# Mutants of an antibody Fv against a chitin-binding type-3 domain-containing protein

Target, a chitin-binding type-3 domain-containing protein: MSGDPMAALASAIYLARLQLETLADTDDKRLRASGLYPEWAPGDHRQGERYNARDQTWECFSDYDNAVYPDIRPGEAAWYTFNRPLHGTSPETARPFVPVQGAHDLYRAGEYMIWTDGGMYRCLRDTNFSPEDSPADWEITE

Starting Fv, with heavy (HC) and light (LC) chains each numbered sequentially: VH: QVQLVESGAEVKKPGSSVKVSCKASGGIDDRDSISWVRQAPGRGLEWMGRFSPNKGEANYAQNFPGRVTITADKSTSTVYMELRSLTSDDTAVYYCARWDFKFRLDVWGQGTMVTVSS VL: AIRMTQSPSTLSASVGDRVTITCRASQTVYLNLAWYQQKPGKAPKLLIYDASTLQSGVPSRFSGSGSGTEFTLTISSLQPDDFATYYCQQDYINSPATFGQGTRLEIK

All structures and outcomes described here are model predictions rather than experimental results.

## 1. HC 103 and LC 50

This mutant combines F to S at HC position 103 (CDR-H3) with D to E at LC position 50 (CDR-L2). HC F103 packs against target V100, G102 and N128, while LC D50 hydrogen-bonds to target A103 and H104. The mutant is predicted to engage the target less tightly than the parent sequence, here the starting Fv. No reliable pose emerges. Lost aromatic bulk or a longer acidic side chain could be responsible.

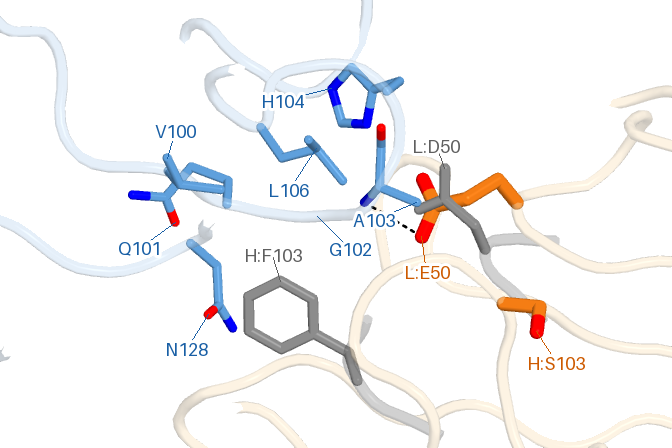
HC F103S and LC D50E near target V100, G102, A103, H104 and N128, with old side chains gray, new ones orange and target residues blue. In every panel, a dashed line is a polar contact in that particular model; the discussion ignores those that don't recur across predictions.

## 2. HC 55

The mutation is K to F at HC position 55 (CDR-H2), where lysine only grazes target D133. It yields a much looser predicted binder, with no dependable placement. Such slight contact hardly explains the loss, although a positive charge may suit the nearby aspartate.

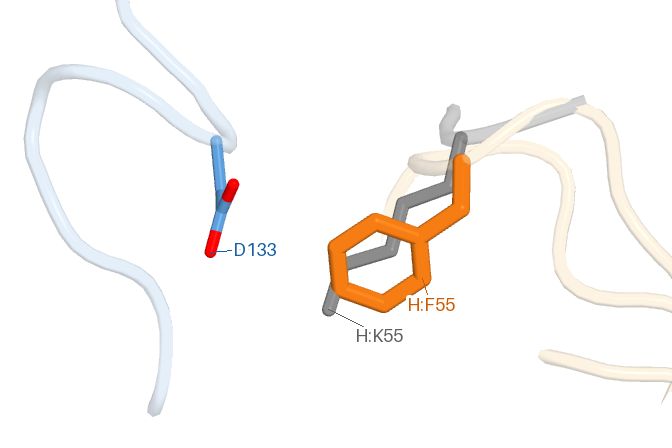
HC K55F, overlaid on the parent pose, beside target D133.

## 3. LC 31 and 32

CDR-L1 receives L to K at LC position 31 and N to L at LC position 32. LC L31 rests against target F61 and H104, and LC N32 hydrogen-bonds to the target Q101 backbone. With these mutations, the Fv is expected to bind worse. Its pose is uncertain, perhaps because charge enters a ring-lined patch while a hydrogen-bonding amide disappears.

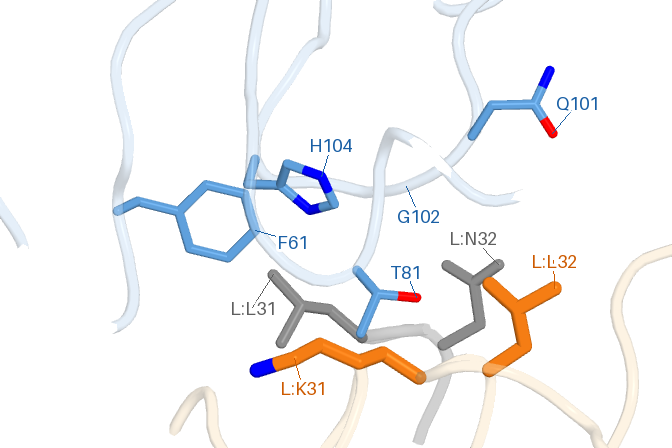
LC L31K and N32L near target F61, Q101 and H104.

## 4. LC 30

The mutation is Y to A at LC position 30 (CDR-L1). The tyrosine packs against target Y80 and T81 and hydrogen-bonds to the target A77 backbone. Predicted affinity increases greatly, and this mutant becomes the parent sequence.

Alanine touches target F61 and T81. New packing also joins HC F101 to target T127, HC F103 to target Q101, and LC T28 to target T81. Removing the ring may let the Fv settle closer.

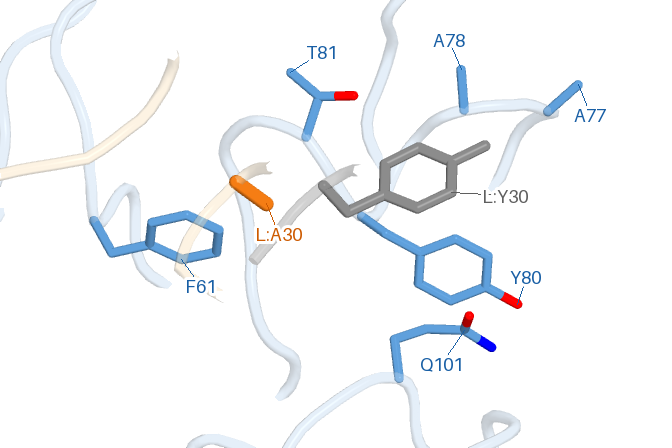
LC Y30A near target F61, A77, Y80 and T81.

## 5. HC 103 and LC 92

F to L at HC position 103 accompanies Y to W at LC position 92 (CDR-L3). HC F103 covers target V100, Q101, G102 and N128, and LC Y92 hydrogen-bonds to target T81. The mutant is predicted to engage the target far less tightly than the parent sequence.

Leucine reaches only target G102, and tryptophan trades the hydrogen bond for packing against target Y80. HC F101 loses target L106. Despite some new contacts elsewhere, thinner CDR-H3 packing is a plausible cause.

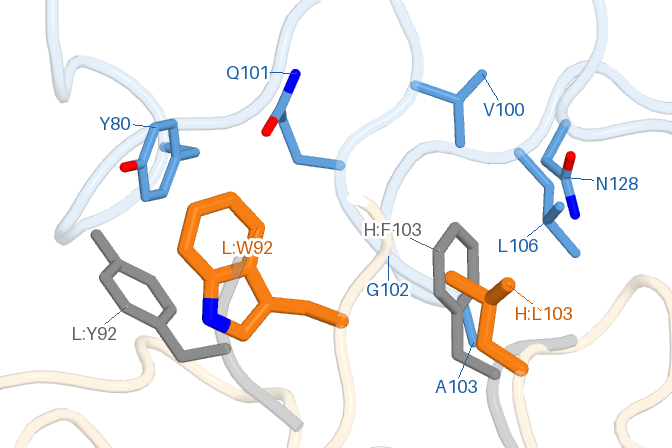
HC F103L and LC Y92W near target Y80, V100, Q101, G102 and N128.

## 6. HC 103 and LC 30

Here F to L at HC position 103 is paired with A to S at LC position 30. HC F103 lies against target V100 to G102 and N128, and LC A30 against target F61 and T81. The pair yields a much looser predicted binder, without a trustworthy pose. Leucine is shared with mutant 5, which casts suspicion on it without isolating its effect.

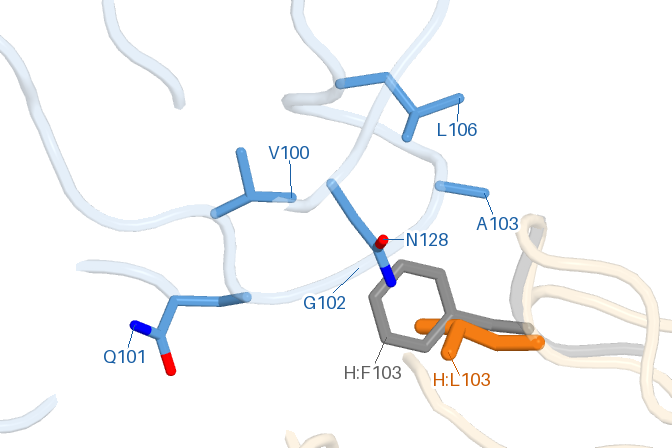
HC F103L near target V100, Q101, G102 and N128.

## 7. LC 31 and 32

The mutations are L to V at LC position 31, which contacts target F61 and H104, and N to D at LC position 32, which bonds to the target Q101 backbone. If both are made, the Fv is expected to bind far worse. The complex is poorly defined. Valine may fall short of the rings, and aspartate lacks the amide's hydrogen-bond donor.

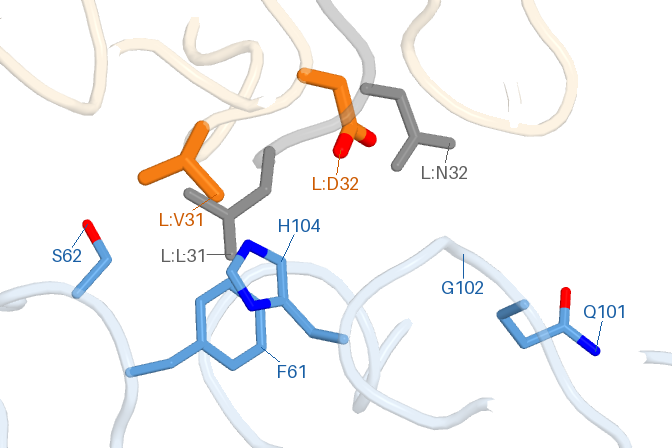
LC L31V and N32D near target F61, Q101 and H104.

## 8. HC 31 and LC 32

This mutant carries R to Y at HC position 31 (CDR-H1) and N to R at LC position 32. HC R31 forms a salt bridge with target D137, hydrogen-bonds to the target D126 backbone, and packs against target F129 and the like-charged R125. LC N32 bonds to the target Q101 backbone. Predicted affinity decreases sharply, and no convincing pose remains. Losing the salt bridge or crowding LC position 32 could contribute.

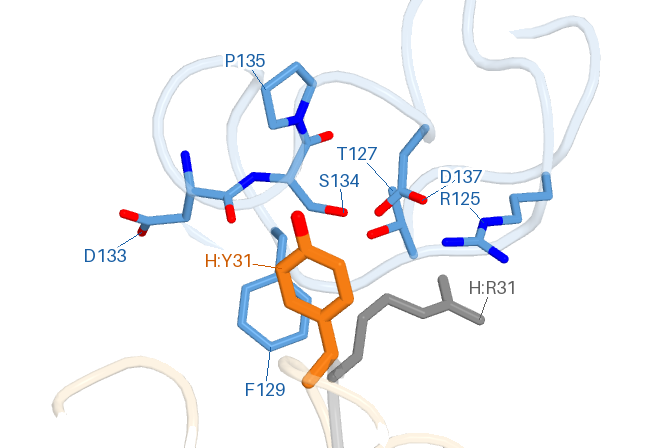
HC R31Y, overlaid on the parent pose, near target R125, F129 and D137.

## 9. HC 58 and LC 93

A to T at HC position 58 (CDR-H2) accompanies I to R at LC position 93 (CDR-L3). HC A58 makes no consistent target contact, whereas LC I93 packs against target Q101. The mutant is predicted to engage the target more tightly and becomes the parent sequence.

Threonine also lacks a stable contact, while arginine hydrogen-bonds to target Q101. A polar partner may suit that glutamine, although neither mutation is tested alone.

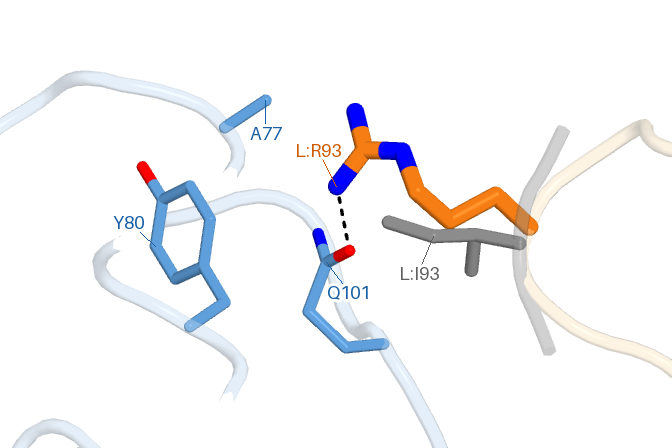
LC I93R near target A77, Y80 and Q101.

## 10. HC 31

The sole mutation is R to I at HC position 31, which contacts target R125, D126, F129 and D137. It yields a far looser predicted binder that cannot be placed reliably. Isoleucine offers neither a salt bridge nor side-chain hydrogen bonds, so hydrophobic packing alone seems insufficient here.

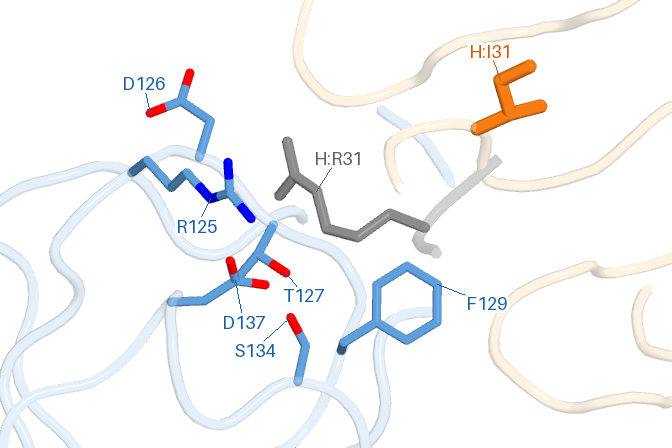
HC R31I, overlaid on the parent pose, near target R125, D126, F129 and D137.

## 11. HC 31 and LC 50

R to S at HC position 31 is combined with D to H at LC position 50. HC R31 pairs with target D137, while LC D50 packs against target A103 and H104 and hydrogen-bonds to the latter. With both mutations, the Fv is expected to bind much worse. The pose is unresolved. Serine lacks arginine's reach and charge, and histidine may fit poorly against target H104.

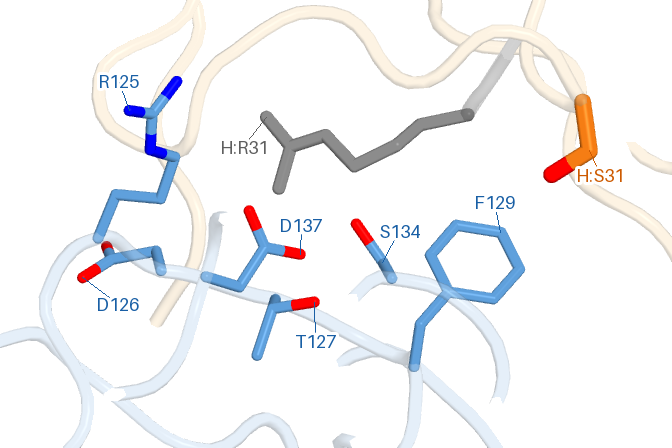
HC R31S near target R125, D126, F129 and D137.

## 12. HC 31 and 101

The mutations are R to G at HC position 31, the partner of target D137, and F to Y at HC position 101 (CDR-H3). HC F101 packs against target L106 and D126, and its backbone bonds to target N128. Predicted affinity decreases steeply, with no credible pose. Arginine loss may suffice, as in mutant 10, so the effect of the added hydroxyl is unknown.

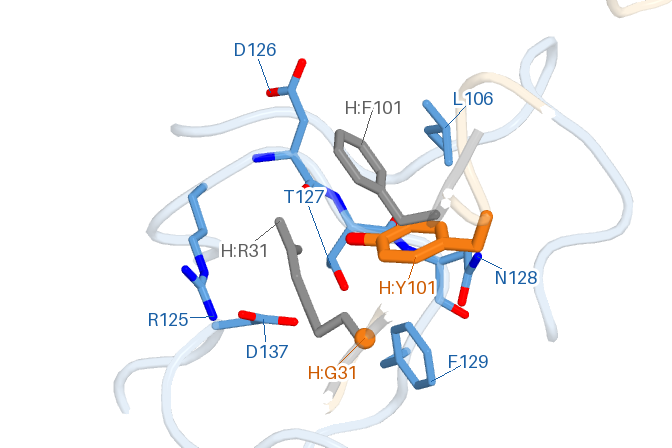
HC R31G and F101Y, overlaid on the parent pose, near target L106, D126, N128 and D137.

## 13. HC 53 and 99

This mutant has P to F at HC position 53 (CDR-H2) and W to Y at HC position 99 (CDR-H3). Neither original residue contacts the target consistently. The mutant is predicted to engage the target more tightly and becomes the parent sequence.

Neither replacement makes a lasting contact. However, HC D29 gains a salt bridge with target R125, and HC R31 adds a hydrogen bond to target T127 and packing against target D137. One or both mutations may act indirectly by repositioning the loops.

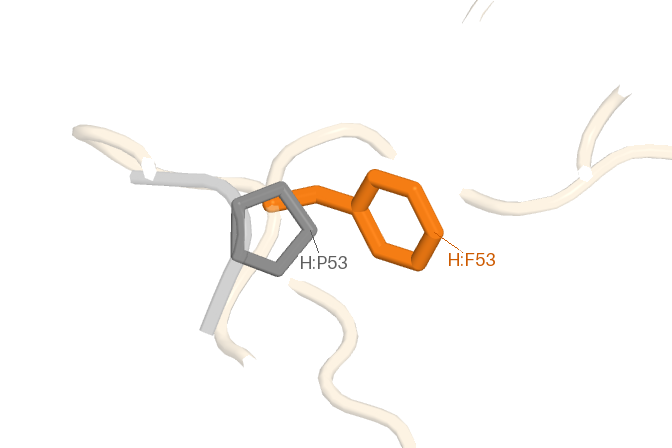
HC P53F, with no target residue close enough to be drawn.

## 14. LC 32 and 93

N to Q at LC position 32 accompanies R to W at LC position 93. LC N32 bonds to the target Q101 backbone, and LC R93 now touches target A77 and bonds to its backbone. The pair yields a looser predicted binder.

Glutamine preserves its hydrogen bond, while tryptophan abandons target A77 to pack against target Y80 and Q101. The lost arginine bond may matter, although glutamine's extra length could also be unfavorable.

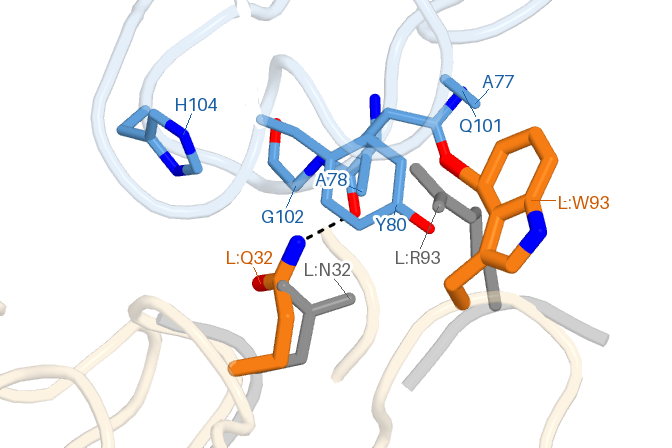
LC N32Q and R93W near target A77, Y80 and Q101.

## 15. LC 30

The mutation is A to Y at LC position 30, restoring the starting residue where alanine touches target T81. With this reversion, the Fv is expected to bind far worse.

Tyrosine packs against target A78, Y80 and T81, but LC R93 loses both its contacts with target A77. Together with mutant 4, this suggests that the ring obstructs better contacts nearby.

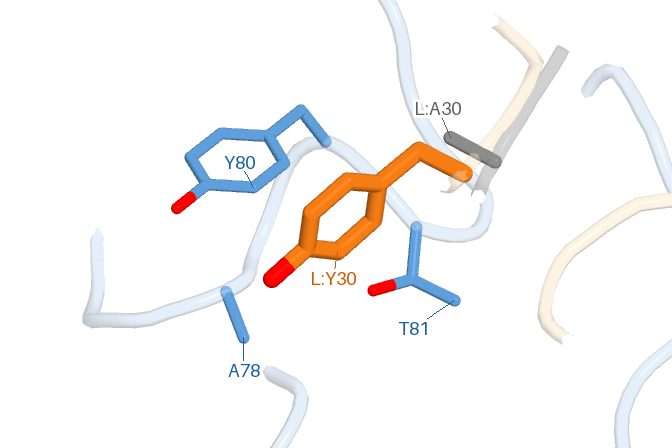
LC A30Y near target A78, Y80 and T81.

## Final design and target preferences

Mutant 13 is the best overall, with a confidently modelled interface and far better predicted binding than the starting Fv. It carries LC Y30A and I93R with HC P53F, A58T and W99Y.

Final sequence: VH: QVQLVESGAEVKKPGSSVKVSCKASGGIDDRDSISWVRQAPGRGLEWMGRFSFNKGETNYAQNFPGRVTITADKSTSTVYMELRSLTSDDTAVYYCARYDFKFRLDVWGQGTMVTVSS VL: AIRMTQSPSTLSASVGDRVTITCRASQTVALNLAWYQQKPGKAPKLLIYDASTLQSGVPSRFSGSGSGTEFTLTISSLQPDDFATYYCQQDYRNSPATFGQGTRLEIK

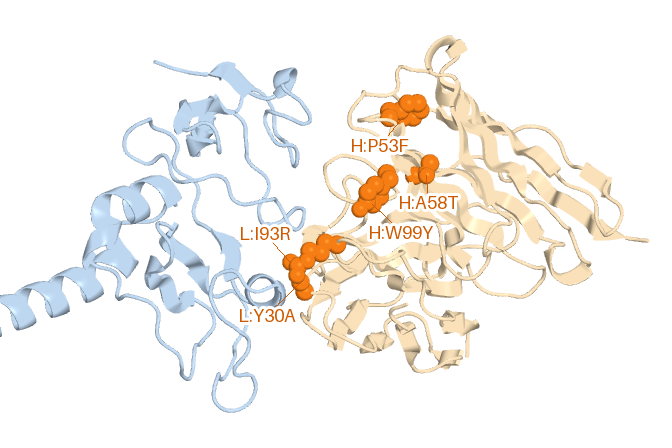
The final complex, with the target pale blue, the binder pale orange and side chains that differ from the start as orange spheres.

The predictions favor charge pairing on one side of the site: HC R31 with target D137, HC K55 with target D133, and HC D29 with target R125. Along target V100 to L106, they favor keeping aromatic HC F101 and F103, hydrophobic LC L31, and the short hydrogen-bonding LC N32 and D50, although these five are only mutated in pairs.

Beside target A77 to T81, the predictions favor a small alanine at LC 30 and a long, polar arginine at LC 93. The clearest things to avoid are tyrosine at LC 30, phenylalanine at HC 55 and loss of the arginine at HC 31.